Mutations in an antibody Fv against ribosomal protein L7ae

The starting design is an antibody Fv modeled against the 50S ribosomal protein L7ae from Eubacteriales, where it sits on a largely helical surface.

Target sequence: MRVSNLLSNLGLCRRAGKLEAGFDSVKQAVVNRLALLILYTEDLSDKTKKEILFLAGKYQIEAVLVPLTMDQVAQMLRKKIGVFAVTDQGFVTMLKKSLANLSDDQPQSEQSN

Starting design: VH: QVELVQSGAEVKKPGESLKISCKGSGYDFGFYFLGWVRQAPGKGLEWMGEILAYFDKKEYSPSFQGQVTISADKSISTAYLQWSSLKASDTAMYYCAREQQGLSPLAYWGQGTLVTVSS VL: DIALTQPASVSGSPGQSITISCTGTSSDVEFLDELSWYQQHPGKAPKLMIYEASKRPSGVSNRFSGSKSGNTASLTISGLQAEDEADYYCSSYDSDRRRMVFGGGTKLTVL

The two are predicted to dock like this:
Amino acid sequence: MRVSNLLSNLGLCRRAGKLEAGFDSVKQAVVNRLALLILYTEDLSDKTKKEILFLAGKYQIEAVLVPLTMDQVAQMLRKKIGVFAVTDQGFVTMLKKSLANLSDDQPQSEQSN
Amino acid sequence: QVELVQSGAEVKKPGESLKISCKGSGYDFGFYFLGWVRQAPGKGLEWMGEILAYFDKKEYSPSFQGQVTISADKSISTAYLQWSSLKASDTAMYYCAREQQGLSPLAYWGQGTLVTVSS
Amino acid sequence: DIALTQPASVSGSPGQSITISCTGTSSDVEFLDELSWYQQHPGKAPKLMIYEASKRPSGVSNRFSGSKSGNTASLTISGLQAEDEADYYCSSYDSDRRRMVFGGGTKLTVL
């Protein structure tokens, strides 16, 4: 499923130490100029979304809505988290490709290994 | 199918160098963590470290940091475990194992490489 | 630092149920969220039996079940069979330190 590919790639990014998760960690990564891409979930609270989008604008970092809920994220990352920062360009490229495949509306079969 | 095939058994003397290999097939090799697990004769499993080859990202257990080198060659889908100077205490079975889709569980295992270091 | 403690051995008779424990040293029980169990027969590579404390991979018998309570995970084998005689290891991933830890292993004997 297309959503499962995105979730798997988030999990990989976290294991590689290139994903900051949660508002405080994301803010720290942005302020320290480590963040290259911000991701936020559909169900992120309006208050937190406003704060993260303000930071993204201030530091000129792209922020992208991912079609996931915090419950779906928790299935992979084991914590209900709605905002992330990607700190590696290779993972930015990989995750953006995953997101682009979802917007193309083409079905994408994945085999679990 | 996912398959991990390791290099053959080795008999070495203390002080010699060694590089053993693990070739992965049936998946996109560089985009899954591949770990190394040691098992001394009659002992339990010990996690040594792992590599995510596409990003050249390595993690080592503190017990093995500086004792071994983990590396990979993505072009031939092969990971390596390397000693610059073997000790008798390095005698063990060494397994490579691959994660399950960005999760920590080691779902796929190589057959093991027996390394014997004796005078 | 997470260390995982298992009993050195357990035994049971065919048809019985047995339970193998895996206890962490951390008061933080998050390690149980990424806890796995492996079966290893003599001379063979380990096989993943349980992940995320209670989930079974495809192809693993439902006689194997995992659970957790407090800082302890448990592997239960029901309807014990001779081929279940093996070594069993728990393992957890420490996401803060990005490393895996194995328990010391438990030898299961089927009498």

Residues are numbered sequentially along each chain. Target Arg15 is central, forming salt bridges with heavy-chain Glu50 and Glu99 and lying against heavy-chain Phe33 and light-chain Tyr93. Nonpolar heavy-chain residues cover target Leu12, Met76, Phe91 and Met94, while light-chain glutamates pair with target Arg14, Arg78 and Lys79. All structures and binding effects here are computed, and none has been checked by experiment.

1. What does phenylalanine do in place of light-chain Tyr93? It is predicted to be deleterious relative to the starting design, which is the first baseline. The tyrosine rests against target Arg15, and the mutation removes only its hydroxyl. That polar group may matter beside the arginine, but the variant cannot be placed reliably enough to tell.

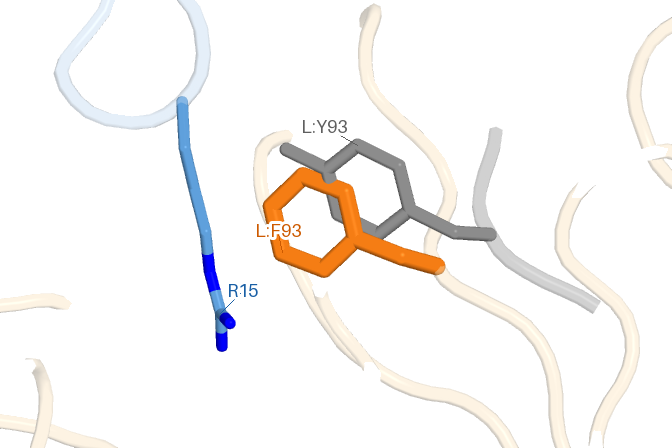
Phenylalanine (orange) in place of light-chain Tyr93 (gray), with target Arg15 (blue). Only one of the repeated predictions is pictured each time, with dashes for its possible hydrogen bonds; the text follows the consensus of the predictions, so the two can differ.

2. How does a variant fare with tyrosine in place of heavy-chain Phe55 and threonine in place of light-chain Ser95? The pair is predicted to be deleterious. Phe55 lies over target Gly90 and Phe91, while Ser95 only grazes target Arg14. Both replacements add a little bulk, but with the variant's position uncertain, neither can be singled out.

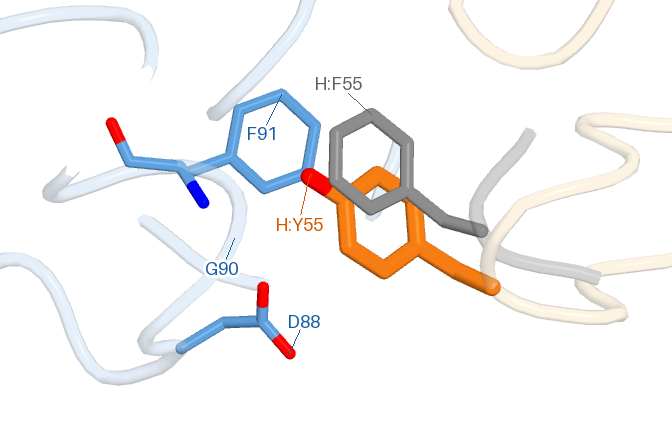
Tyrosine in place of heavy-chain Phe55, with target Asp88, Gly90 and Phe91.

3. What follows from alanine in place of heavy-chain Leu52? The predicted effect is deleterious. Leu52 makes a hydrophobic contact with target Leu12. Alanine may be too short to fill that space, though no dependable model of the variant confirms this.

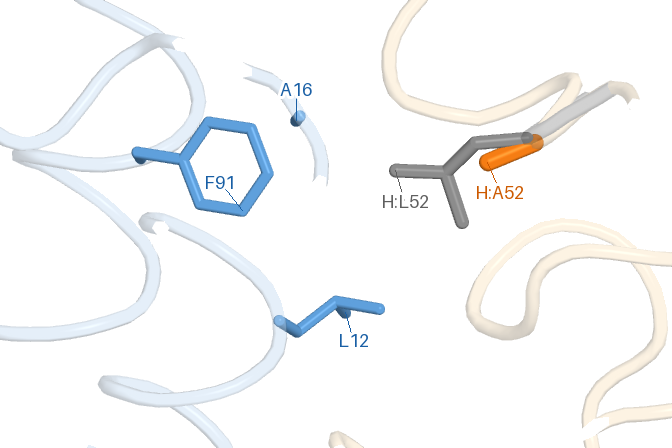
Alanine in place of heavy-chain Leu52, overlaid on the baseline pose, with target Leu12, Ala16 and Phe91.

4. What about methionine in place of heavy-chain Phe55 and isoleucine in place of heavy-chain Gln101? Together they are predicted to be deleterious. They remove the ring beside target Phe91 and the amide that hydrogen-bonds to target Ser112. Either loss could matter, and where the new side chains settle is unclear.

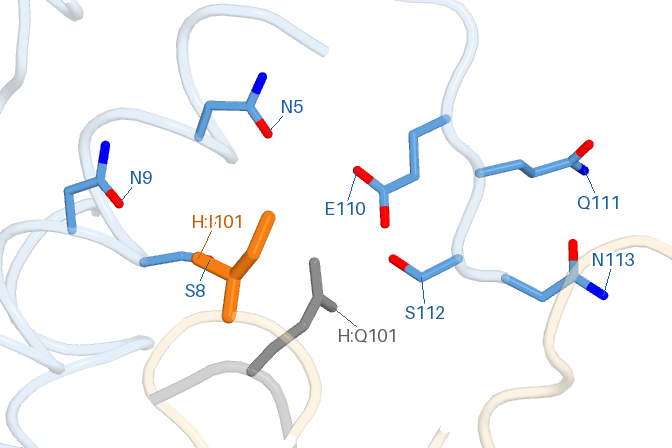
Isoleucine in place of heavy-chain Gln101, with target Asn5, Ser8, Asn9 and Glu110 through Asn113.

5. What happens with glutamate in place of heavy-chain Phe33 and threonine in place of light-chain Glu30? This variant is predicted to be deleterious. Phe33 spans target Leu12, Arg15 and Ala16, and Glu30 pairs with target Lys79. No clear binding arrangement emerges, perhaps because a charge enters a partly nonpolar patch while a salt bridge is removed.

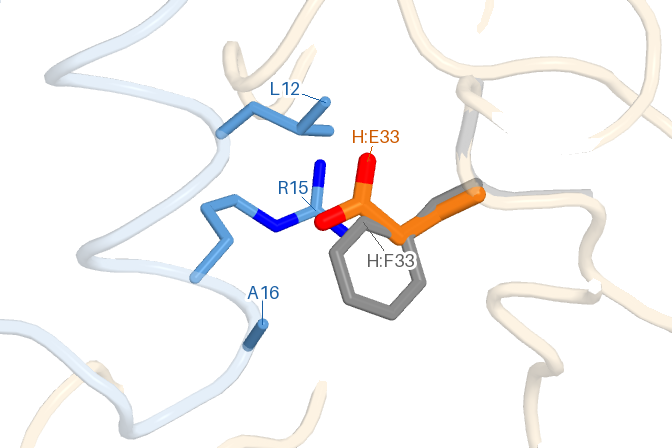
Glutamate in place of heavy-chain Phe33, overlaid on the baseline pose, with target Leu12, Arg15 and Ala16.

6. How do aspartate in place of heavy-chain Phe33 and glycine in place of heavy-chain Leu52 affect the design? The combination is predicted to be deleterious. Both original side chains shelter target Leu12. A short acid and a glycine would probably leave it exposed, although the variant's placement is unresolved.

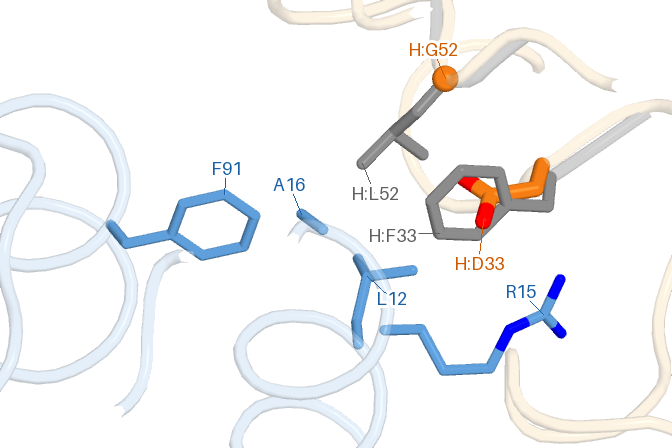
Aspartate and glycine in place of heavy-chain Phe33 and Leu52, overlaid on the baseline pose, with target Leu12, Arg15, Ala16 and Phe91.

7. What comes of leucine in place of heavy-chain Phe55 and asparagine in place of light-chain Arg98? The pair is predicted to be strongly beneficial and joins the baseline. Position 55 moves from target Gly90 and Phe91 to target Lys18. Heavy-chain Phe31 picks up the vacated contacts, and heavy-chain Tyr54 gains a hydrogen bond to target Asp88. Arg98 skimmed target Arg15, Ala16 and Gly17, whereas asparagine brushes only Arg15 and may ease charge repulsion. The gain comes despite heavy-chain Leu52 leaving target Leu12 and the loss of light-chain salt bridges to target Arg14 and Lys79. Neither mutation can be credited alone.

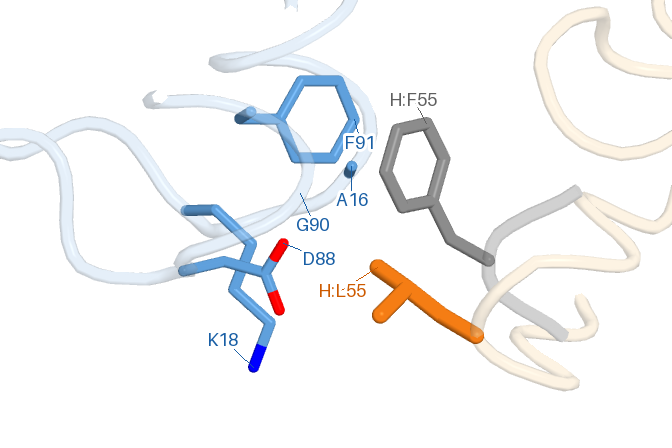
Leucine in place of heavy-chain Phe55, with target Ala16, Lys18, Asp88, Gly90 and Phe91.

8. What about tyrosine in place of heavy-chain Phe33 and phenylalanine in place of heavy-chain Leu55? A strongly deleterious effect is predicted. In the baseline, Phe33 meets target Leu12 and Arg15, and Leu55 meets target Lys18. The added hydroxyl may fit poorly, or the restored ring may undo the preceding rearrangement. The modeled complex is too uncertain to decide.

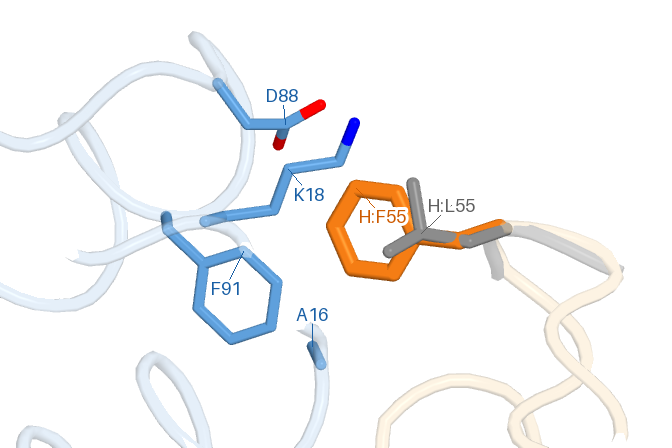
Phenylalanine in place of heavy-chain Leu55, overlaid on the baseline pose, with target Ala16, Lys18, Asp88 and Phe91.

9. How does isoleucine fare in place of heavy-chain Gly102? It is predicted to be strongly deleterious. Glycine sits lightly along target Ser8, Gly11, Leu12 and Arg15, while isoleucine makes only glancing contact with target Ser8 and Met76. A branched side chain plausibly keeps the loop from lying close to the helix.

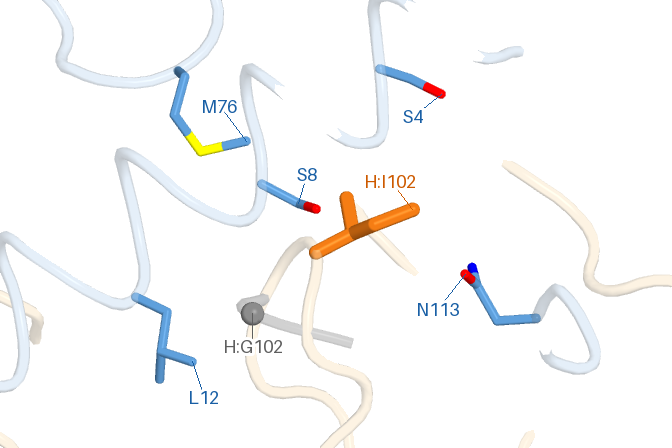
Isoleucine in place of heavy-chain Gly102, with target Ser4, Ser8, Leu12, Met76 and Asn113.

10. What does lysine do in place of light-chain Ser95? It is predicted to be roughly neutral and is not carried forward. Serine hardly reaches target Arg14. Lysine hydrogen-bonds to the backbone of target Met76 but brings its positive charge near target Arg78, so the two effects may cancel.

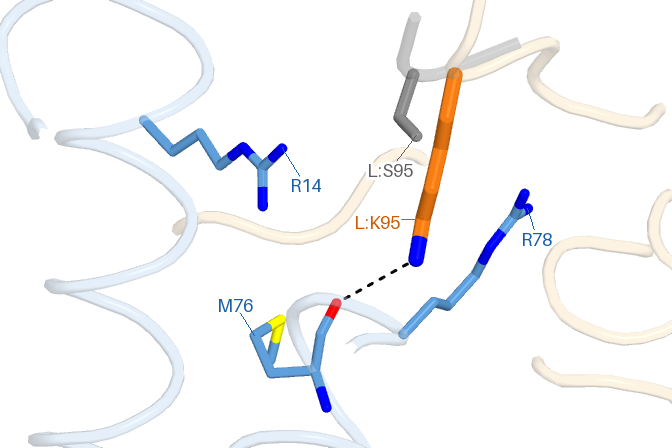
Lysine in place of light-chain Ser95, with target Arg14, Met76 and Arg78.

11. What follows from aspartate in place of heavy-chain Tyr54 and tryptophan in place of heavy-chain Leu55? These mutations are predicted to be strongly deleterious. Tyr54 lies across target Asp88, Gly90 and Phe91, hydrogen-bonding to Asp88 and the Gly90 backbone. Aspartate could repel Asp88, and tryptophan could crowd target Lys18, but there is no trustworthy pose to support either idea.

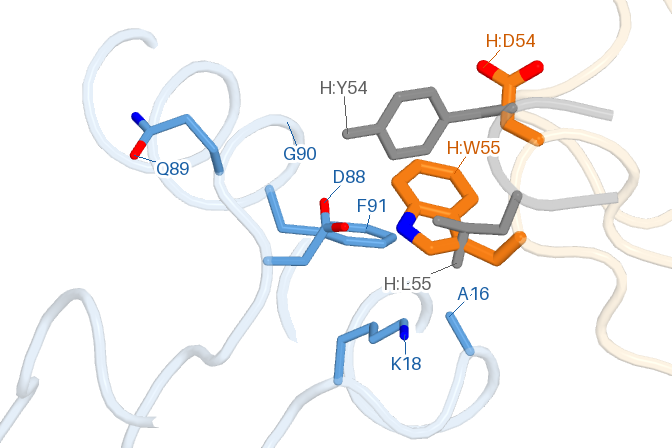
Aspartate and tryptophan in place of heavy-chain Tyr54 and Leu55, with target Ala16, Lys18 and Asp88 through Phe91.

12. What happens with lysine in place of heavy-chain Gln101? The mutation is predicted to be beneficial and enters the baseline. Glutamine used its backbone to hydrogen-bond to target Ser8. Lysine runs along target Ser8 and Leu12 and hydrogen-bonds to target Asn9, while heavy-chain Phe31 also reaches Leu12. A long nonpolar stem with a polar tip seems to suit this mixed surface.

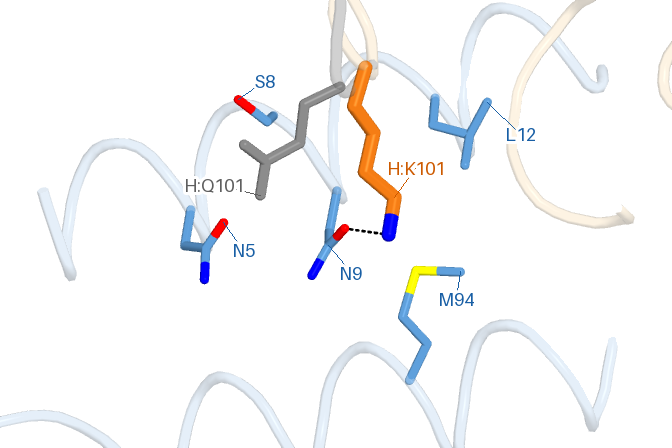
Lysine in place of heavy-chain Gln101, with target Asn5, Ser8, Asn9, Leu12 and Met94.

13. How does proline fare in place of heavy-chain Phe33? Its predicted effect is strongly deleterious. Of the ring's contacts with target Leu12, Arg15 and Ala16, proline keeps only Arg15. Heavy-chain Phe31, Lys57 and Lys101 also lose their respective links to target Leu12, Ala16 and Asn9. New contacts of heavy-chain Tyr32 with target Leu12, and heavy-chain Glu99 with target Arg15, apparently cannot compensate.

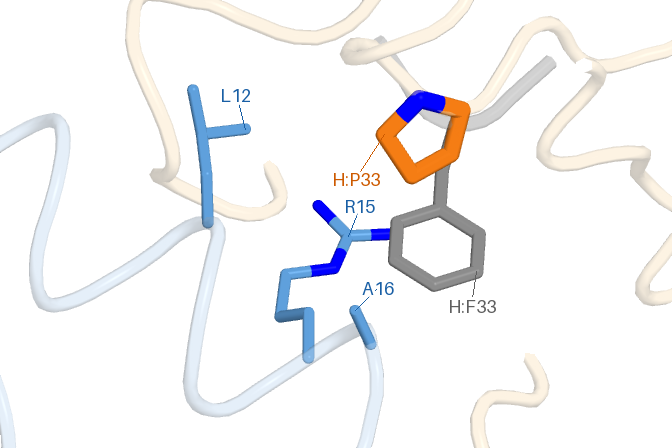
Proline in place of heavy-chain Phe33, with target Leu12, Arg15 and Ala16.

14. What comes of arginine in place of heavy-chain Glu50 and proline in place of heavy-chain Gly102? The variant is predicted to be strongly deleterious. Arginine puts a like charge where Glu50 paired with target Arg15, and proline restricts a loop that skims the same helix. Either could be responsible, and the variant has no well-defined position on the target.

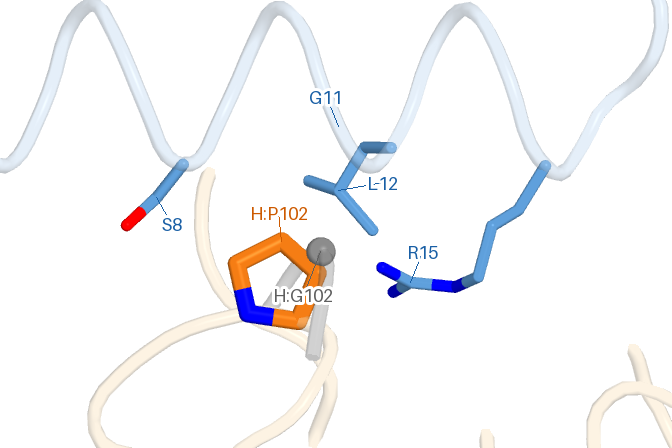
Proline in place of heavy-chain Gly102, with target Ser8, Gly11, Leu12 and Arg15.

15. What does lysine do in place of heavy-chain Tyr54? It is predicted to be strongly deleterious. Tyrosine's hydrogen bonds and packing around target Asp88, Gly90 and Phe91 give way to a faint contact with target Met94. The binder shifts, heavy-chain Phe31 leaves target Leu12, and light-chain Asp33 loses its backbone hydrogen bond to target Arg78. A charge opposite to that of Asp88 appears to be no substitute for the ring and hydroxyl.

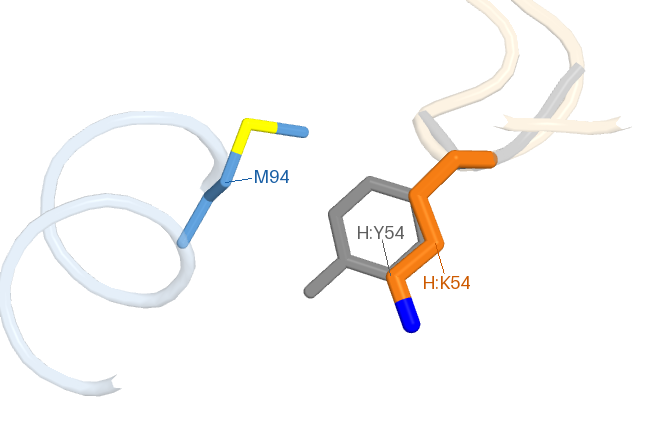
Lysine in place of heavy-chain Tyr54, with the baseline overlaid on the variant's pose and target Met94 shown.

16. What about glutamate in place of heavy-chain Gly30 and tyrosine in place of heavy-chain Glu99? The pair is predicted to be beneficial, and both are kept. Position 30 has no lasting target contact before or after. Position 99 trades a salt bridge with target Arg15 for packing against it, which may reflect the attraction between aromatic rings and cations. The binder shifts, and light-chain Tyr93 gains a hydrogen bond to Arg15, while heavy-chain Phe31 leaves target Leu12 and light-chain Glu52 loses its salt bridge to target Arg78. The two mutations' contributions cannot be separated.

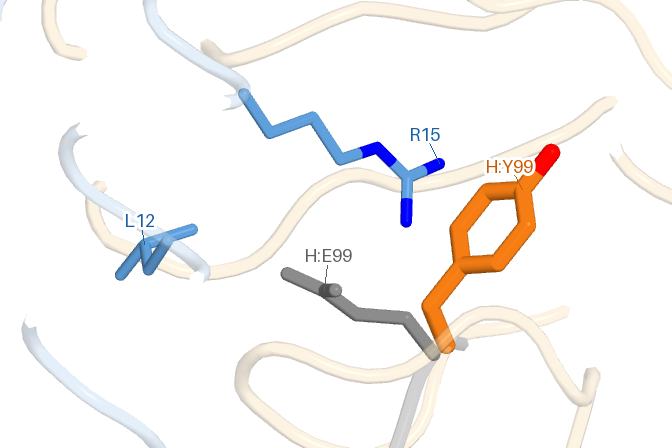
Tyrosine in place of heavy-chain Glu99, with target Leu12 and Arg15.

Variant 16 is the best design overall and is predicted to be far better than the start. It carries heavy-chain Glu30, Leu55, Tyr99 and Lys101 with light-chain Asn98, and its interface is modeled with confidence.

Final design: VH: QVELVQSGAEVKKPGESLKISCKGSGYDFEFYFLGWVRQAPGKGLEWMGEILAYLDKKEYSPSFQGQVTISADKSISTAYLQWSSLKASDTAMYYCARYQKGLSPLAYWGQGTLVTVSS VL: DIALTQPASVSGSPGQSITISCTGTSSDVEFLDELSWYQQHPGKAPKLMIYEASKRPSGVSNRFSGSKSGNTASLTISGLQAEDEADYYCSSYDSDRNRMVFGGGTKLTVL

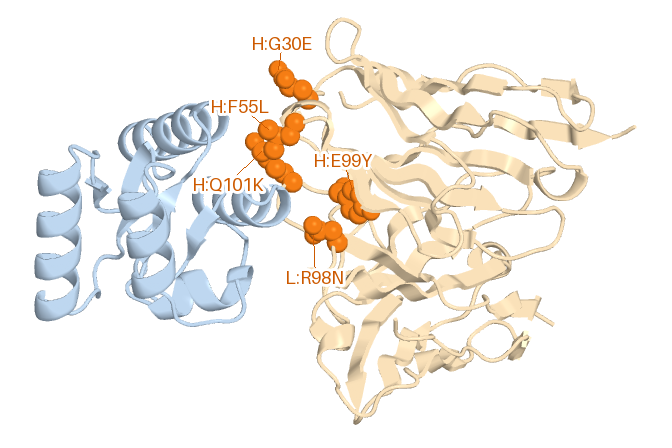
The final complex, with the target pale blue, the binder pale orange and side chains that differ from the start as orange spheres.

The predictions favor a binder that surrounds target Arg15 with an acid at heavy-chain 50, aromatic rings at heavy-chain 33 and 99 and light-chain 93, and a backbone hydrogen bond from heavy-chain Leu103. On the heavy chain, they also favor Phe33 over target Leu12 and Ala16, Tyr54 against target Asp88, Gly90 and Phe91, a long lysine at 101 beside target Leu12, and glycine at 102. Heavy-chain Leu55 and light-chain Asn98 are supported only as a pair, as are heavy-chain Glu30 and Tyr99.

They disfavor losing the ring at heavy-chain 33 or 54, adding bulk at heavy-chain 102 and, at least in the starting design, shortening heavy-chain Leu52 or removing the hydroxyl of light-chain Tyr93. Several salt bridges disappear as the design improves, suggesting that close packing and well-placed hydrogen bonds matter more here than pairing every target charge.